Researcher: The target is transcription elongation factor GreA from Synergistota.

Target sequence: MSMQRTQHDDVILMTKEGYQKLRAELIKLRSDGRSEISKQLEEARSFGDLSENAEYHAAKEAQAKLEARIQFLESQLSKAKIIDNDQIDTSQVTLGTKVTLKDLDLNKEFTYVIVNSEETDPNNHRISVSSPVGQAIIGKAVGDEVIARAPRGIRRLKILRIEI

Starting binder: MSREERQRKLMEELKRRARELEESGELDPDEVIELFDYYLDYMDEEGRKEAAEMYKEAMARARRRQEERRRRQ

This is the structural model for those sequences.
Amino acid sequence: MSMQRTQHDDVILMTKEGYQKLRAELIKLRSDGRSEISKQLEEARSFGDLSENAEYHAAKEAQAKLEARIQFLESQLSKAKIIDNDQIDTSQVTLGTKVTLKDLDLNKEFTYVIVNSEETDPNNHRISVSSPVGQAIIGKAVGDEVIARAPRGIRRLKILRIEI
Amino acid sequence: MSREERQRKLMEELKRRARELEESGELDPDEVIELFDYYLDYMDEEGRKEAAEMYKEAMARARRRQEERRRRQ
């Protein structure tokens, strides 16, 4: 079908772990987050009839941030498509692949999992596809040498392995 | 934890580790590169810009110490 309204702008590929993490955050914000904001607003109103106090304005600002985050997560999850590991083609770096790289300047190896920006996790070596390294290696194959351009400078990298 | 909190924590950790690296005596340029590249991979664009400025200062100091070591030997 040549006309697909869900082209890459309308579908967000993510890992299962990433989806579960975002969903858990959304649930917590909808419950605990909203309850805390309601409490802050009620406490701020108790300081007087007029809404000129700093506590009230701070609570309203926090409410706006909370609701914006909730709306963002609802949008992300409604567009989410979980990557099927059984169908990942490891001939190229794609979202969800585990990529071993060699830094050609430092002569050291690093392994990352490529994920969406909301799924980054330093503890599990999950880097964003939008990061300088992620952008340089997406779509590349084992043996390719790439240049990642970051504000600190360039990094010369070689792709050693692509796996699930 | 929110994205903003995570980014702030990453910057705080980078600052702490950079200070520890400089206080350790030898300030090896390769160690500076490794430290900063690790955090840059997880930071957003604003964090990467701030870290890049810190990198320039740390690297300048590391290169000076390396040059002094070469002159002694």

Modeller: Every structure and binding outcome discussed here is computed rather than measured.

Researcher: The first mutant is R3Y/D37Y. Binder R3, in helix 1, forms a salt bridge with target E118. D37, in helix 2, pairs with target R152 and R155, near the like-charged D103. What happens?

Modeller: It underperforms the starting design in silico. The binder docks differently: Y3 has no stable contact, while Y37 hydrogen-bonds to the target backbone at D121 and R126 and lies against P122, R126 and I127. Lost charge pairing may be responsible, though the substitutions are not separated.

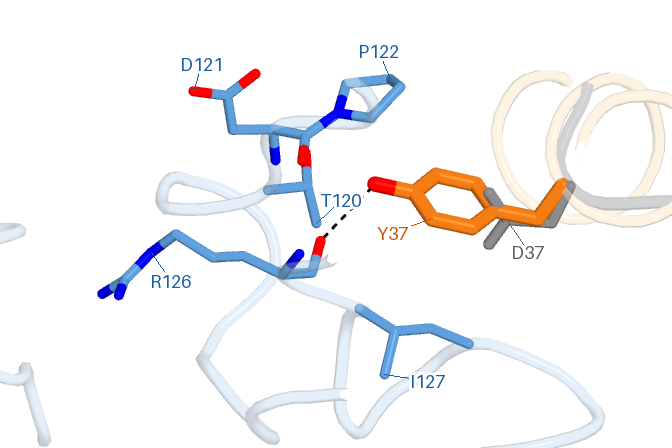
D37Y near target T120, D121, P122, R126 and I127, with the old binder overlaid on the new pose (old side chain gray, new orange, target blue). Here and below, any dashes link polar atoms that lie close in one sampled model; the description keeps to bonds found in a majority of the models.

Researcher: What about K49I/A52Y, in helix 3? K49 grazes target P151, and A52 rests against P151 and R152.

Modeller: This ranks worse than the start, and the binder cannot be placed reliably. Tyrosine may be too bulky for alanine's spot, but the isoleucine could also contribute.

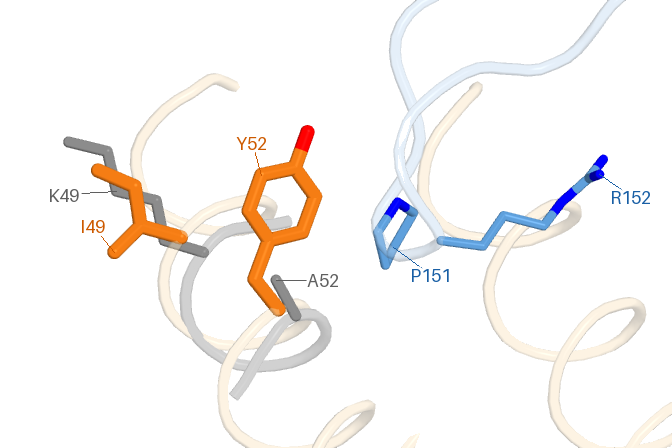
A52Y and K49I with target P151 and R152.

Researcher: D37L alone replaces the aspartate that pairs with target R152 and R155. How does it fare?

Modeller: Predicted affinity falls sharply, and no dependable binding mode emerges. Leucine is similar in size but uncharged, which suggests that these arginines need an acidic partner.

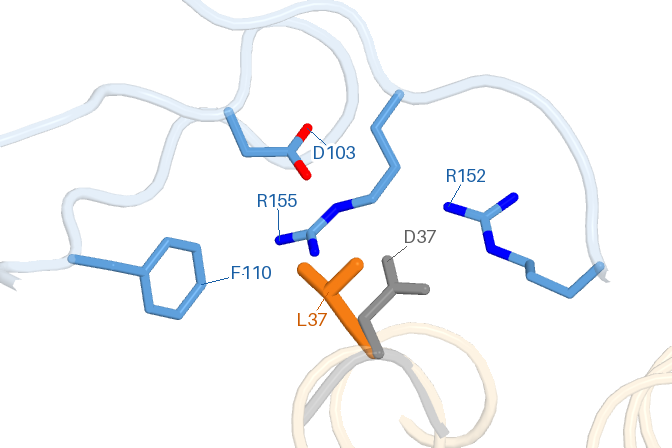
D37L overlaid on the earlier pose, with target D103, F110, R152 and R155.

Researcher: Next is D41E/A52E. Binder D41, in helix 2, hydrogen-bonds to target Y112 and forms a salt bridge with R155. A52 touches target P151 and R152.

Modeller: This mutant outperforms the start by a wide margin in silico and becomes the working design. E41 lies against target I127, P132 and V133, hydrogen-bonding to S131 and the V133 backbone. E52 pairs with target R149 and still touches P151. Elsewhere, binder F36, Y38 and L40 gain contacts with target P151, P122 and A150 respectively, while Y42 leaves target H125.

Glutamate's extra methylene plausibly lets E41 reach the start of a target helix, where exposed backbone NH groups suit a carboxylate. The new salt bridge may help too, so neither substitution gets sole credit.

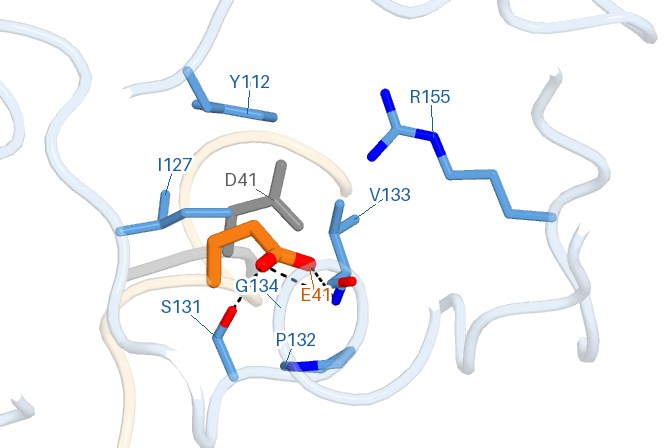
D41E with target Y112, I127, S131, P132, V133, G134 and R155.

Researcher: E45K/E52L changes two helix 3 glutamates, both paired with target R149. What follows?

Modeller: It is predicted to bind far more weakly than the working design. K45 finds no lasting partner, and L52 keeps only target P151. The binder shifts, losing contacts made by F36, L40 and Y42. Target R149 probably favors acidic neighbors over a lysine and a leucine.

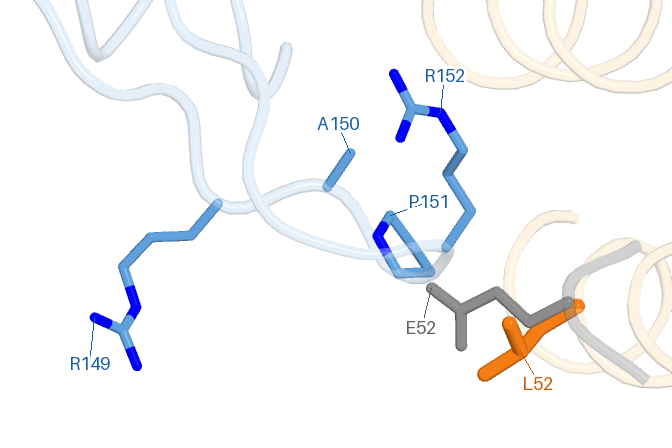
E52L with target R149, A150, P151 and R152.

Researcher: And E41Q/E52M? E41 hydrogen-bonds to target S131 and V133, while E52 pairs with target R149.

Modeller: It ranks far worse, with no trustworthy placement. Glutamine keeps glutamate's shape and methionine roughly its reach, so lost charge is a likely cause, at either position or both.

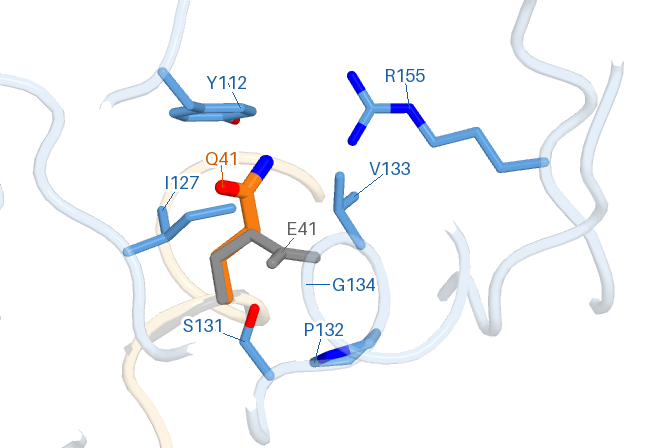
E41Q overlaid on the earlier pose, with target residues including S131, P132 and V133.

Researcher: L40F alters a helix 2 leucine that sits against target P132, R149, A150 and P151. What is the result?

Modeller: Predicted affinity rises, and L40F joins D41E/A52E in the working design. F40 touches the same target residues. Its broader, flat ring probably covers this proline-rich patch more fully.

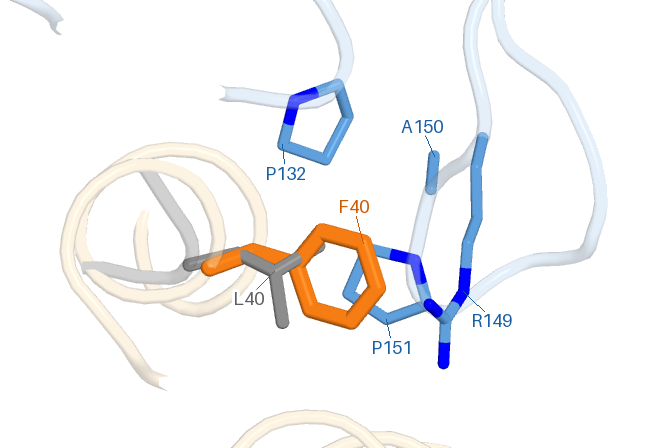
L40F with target P132, R149, A150 and P151.

Researcher: How about E41R, at the glutamate that hydrogen-bonds to target S131 and the V133 backbone?

Modeller: The mutant underperforms badly in silico, and its position on the target is uncertain. Arginine is longer, positive and a hydrogen-bond donor, presumably a poor match for a site that suits an acceptor.

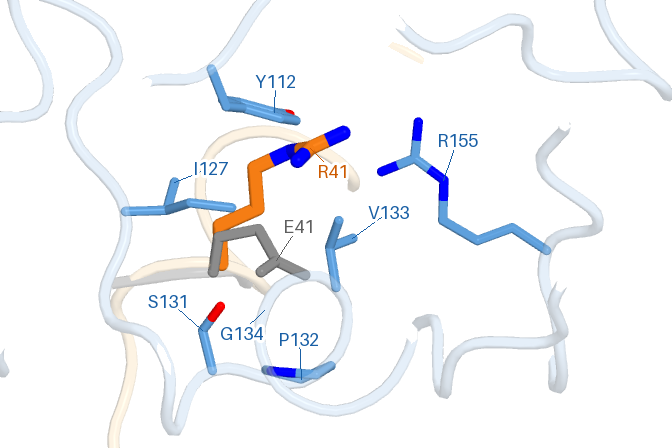
E41R overlaid on the earlier pose, with target residues including S131, V133 and R155.

Researcher: Consider D37S/K49E. D37 pairs with target R152 and R155, and K49 now just brushes target R149.

Modeller: There is a large fall in predicted affinity, with no reliable complex. Serine is polar but cannot form salt bridges. Together with D37L, this points to a need for charge at binder position 37, although K49E may share the blame.

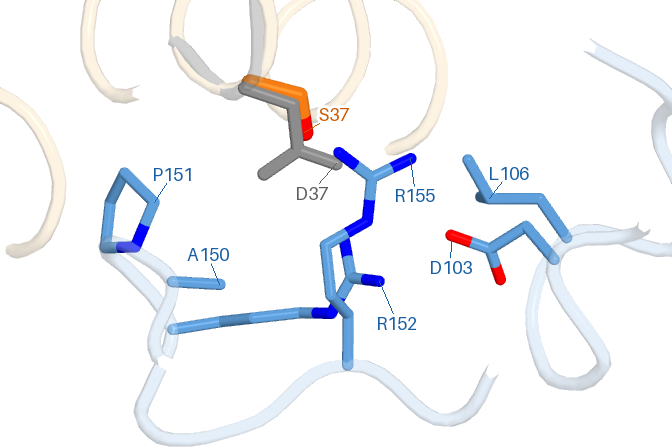
D37S overlaid on the earlier pose, with target residues including D103, R152 and R155.

Researcher: What does R3L/A51L do? R3 pairs with target E118, while A51, in helix 3, has no consistent contact.

Modeller: The ranking is essentially unchanged, and the working design stays. L3 grazes target R69, and L51 meets target P151. Either the salt bridge matters little or the new packing offsets its loss.

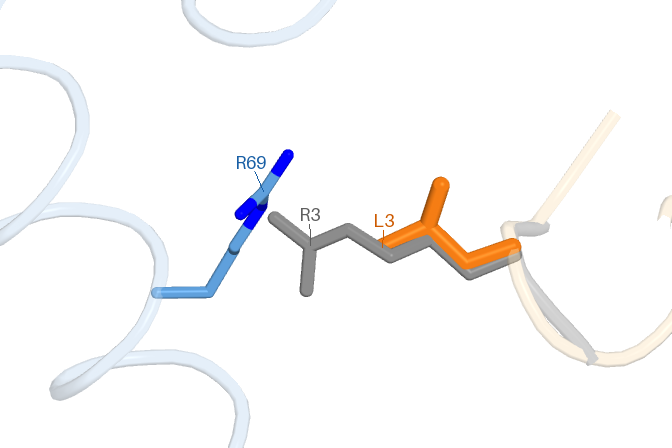
R3L near target R69, with the old binder overlaid on the new pose.

Researcher: E41D/A51Y changes that same alanine, along with the glutamate bound to target S131, P132 and V133. How does it compare?

Modeller: It is predicted to bind more weakly. D41 keeps the hydrogen bond to target V133 and pairs with R155, but loses the S131 hydrogen bond and P132 contact. Y51 touches target P151. Binder Y38 gains target H125, while binder R48 comes near the like-charged target R149. Aspartate's shorter reach is a plausible cause, but A51Y could also matter.

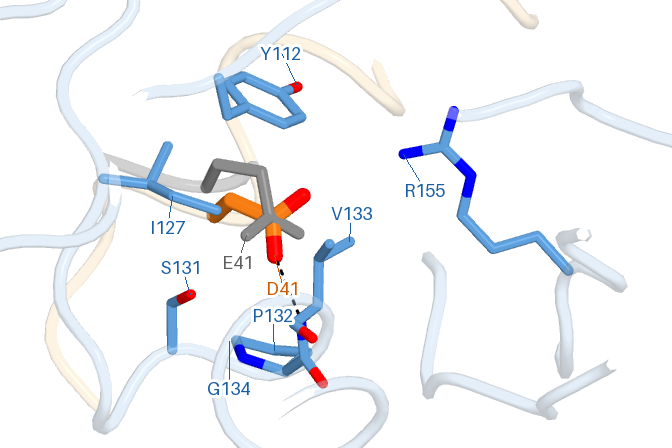
E41D with target residues including S131, P132, V133 and R155.

Researcher: Y38, in helix 2, lies against target P122 and hydrogen-bonds to its backbone. What happens with Y38L?

Modeller: It ranks worse. L38 contacts target Y112, P122 and H125, and the binder shifts. Its I33 trades target L106 and R152 for F110 and P151, and its D30 replaces E34 in packing against target K108. Leucine may draw the helix into a less favorable position.

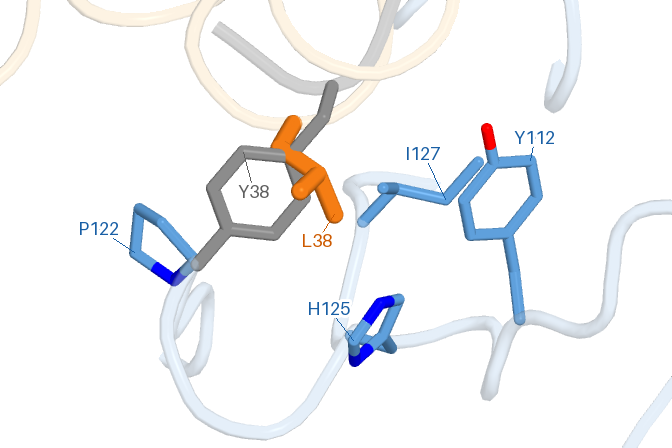
Y38L with target Y112, P122, H125 and I127, the old binder overlaid on the new pose.

Researcher: And E41F, replacing the glutamate at target S131, P132 and V133?

Modeller: Predicted affinity falls steeply, and no clear docking arrangement appears. A phenyl ring cannot reproduce the carboxylate's hydrogen bonds, and hydrophobic bulk apparently does not compensate.

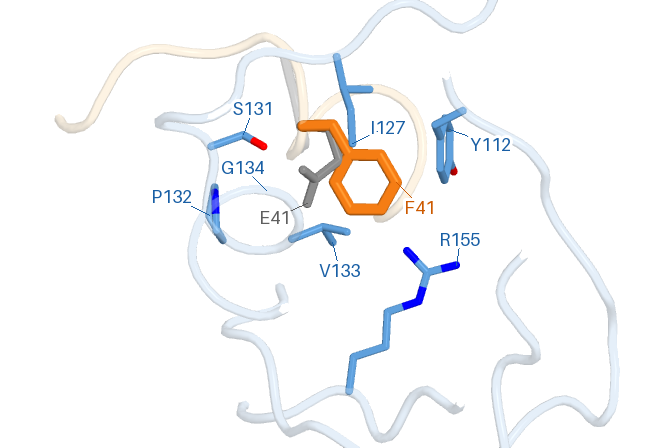
E41F with target residues including I127, S131, P132 and V133.

Researcher: Y39L changes a helix 2 tyrosine that has no persistent target contact. What is predicted?

Modeller: Much weaker binding is predicted, without a dependable placement. Interface contacts do not explain this. The tyrosine might support the binder's own fold.

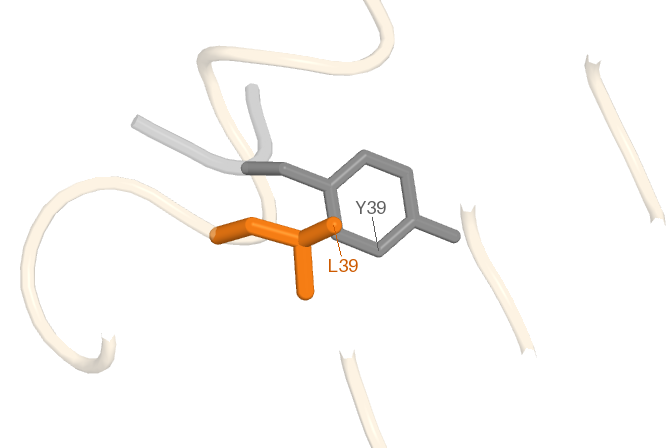
Y39L overlaid on the earlier pose, with no target residue close enough to draw.

Researcher: What about A51L by itself, at the helix 3 alanine with no regular target partner?

Modeller: Predicted affinity holds about level, so it is not carried forward. L51 gains target P151 while binder F36 loses it, perhaps an even exchange. Since R3L/A51L is also neutral, binder R3's salt bridge looks dispensable.

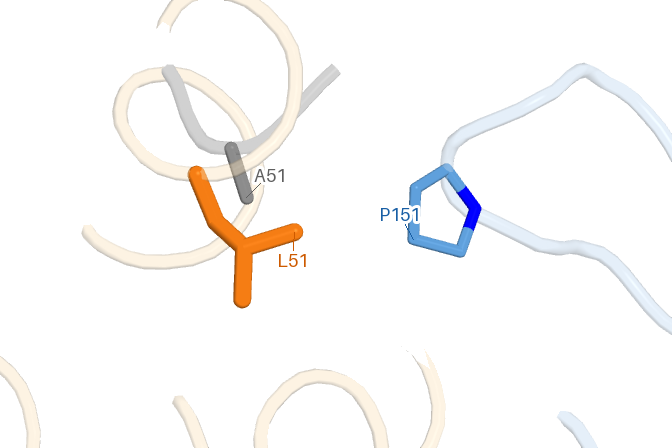
A51L with target P151.

Researcher: Y38S returns to the tyrosine that touches target P122 and bonds to its backbone. How does serine do?

Modeller: It ranks about the same, leaving the working design in place. S38 makes no stable contact, and binder E41 gains target I127. The ring therefore seems unnecessary, and the Y38L result more likely reflects what leucine introduces than the loss of tyrosine.

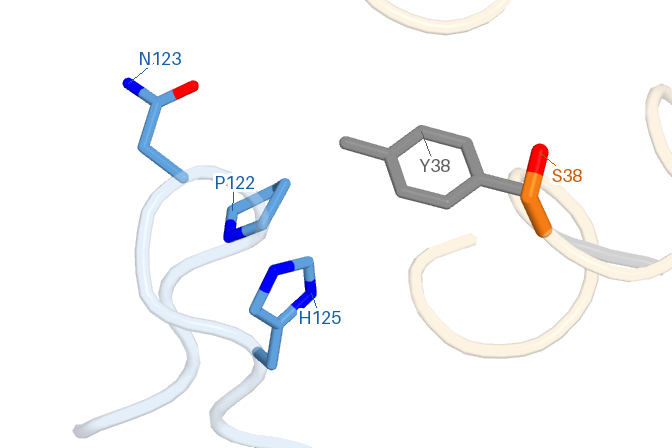
Y38S with target P122, N123 and H125.

Researcher: Take Y42R/E45M. Y42, in helix 2, lies across target T120, D121, P122, R126 and I127. E45 pairs with target R149.

Modeller: This underperforms heavily in silico. The binder shifts, R42 hydrogen-bonds to the backbone of target N124, and M45 has no lasting contact. Losing the aromatic packing, the salt bridge or both could account for it.

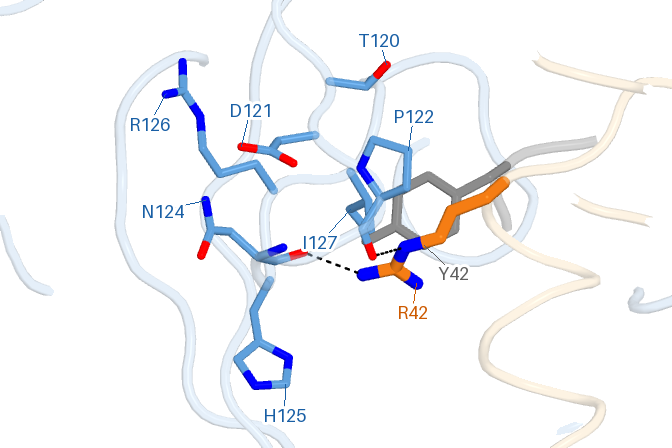
Y42R with target T120, D121, P122, N124, H125, R126 and I127.

Researcher: And Y42W/Y55F? Y42 covers that same target stretch around P122, while Y55, in helix 3, rests on target P151 and R152.

Modeller: It is predicted to bind about as tightly and is not adopted. W42 contacts target Y112, P122, H125, R126 and I127 and hydrogen-bonds to the R126 backbone. F55 keeps the tyrosine's contacts, and binder Y38 moves its packing from target P122 to H125. Both positions seem to tolerate another aromatic ring, at least in combination.

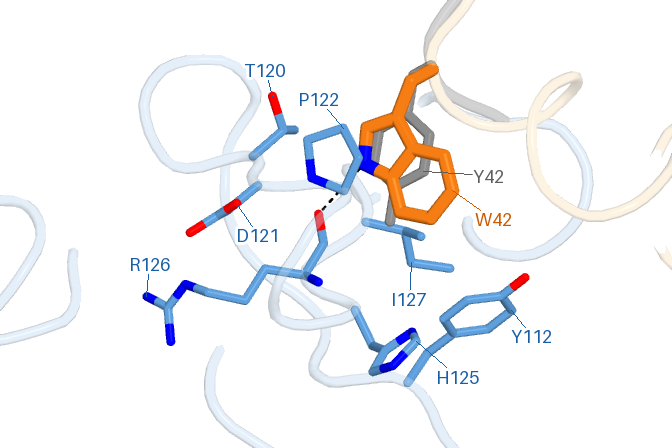
Y42W with target residues including Y112, P122, H125, R126 and I127.

Researcher: Which design is best overall?

Modeller: The one carrying L40F/D41E/A52E. It ranks far better than the start, and its interface is predicted with confidence.

Final binder: MSREERQRKLMEELKRRARELEESGELDPDEVIELFDYYFEYMDEEGRKEAEEMYKEAMARARRRQEERRRRQ

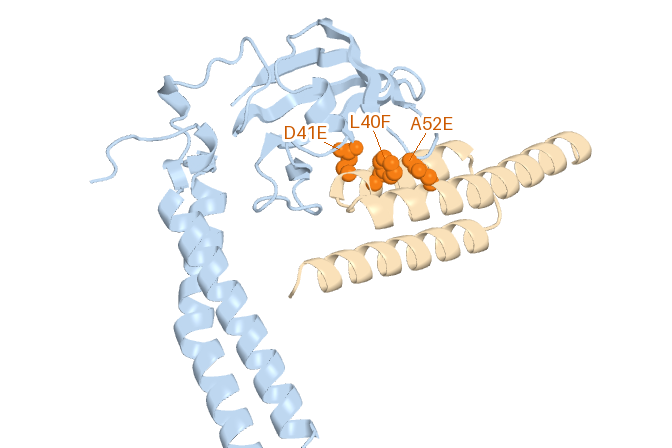
The final complex, with the target pale blue, the binder pale orange and side chains that differ from the start as orange spheres.

Researcher: So what does this target want from a binder?

Modeller: The predictions favor well-placed acids alongside aromatic packing, mainly on helix 2. Binder position 41 does best as glutamate, reaching target S131 and the V133 backbone. Position 37 favors aspartate, facing target R152 and R155. On helix 3, glutamates at 45 and 52 complement target R149, though their individual contributions are unresolved.

For packing, phenylalanine is favored over leucine at binder position 40, against target P132 and P151. Aromatic rings also appear to suit position 42, by the target's P122 loop, and position 55, by target P151 and R152. Binder positions 3 and 51 show some latitude, and 38 accepts serine.

The predictions argue against neutralizing or reversing the acids at 37, 41, 45 and 52, and probably against shortening E41. They also disfavor leucine at binder positions 38 and 39, even though Y39 has no steady hold on the target.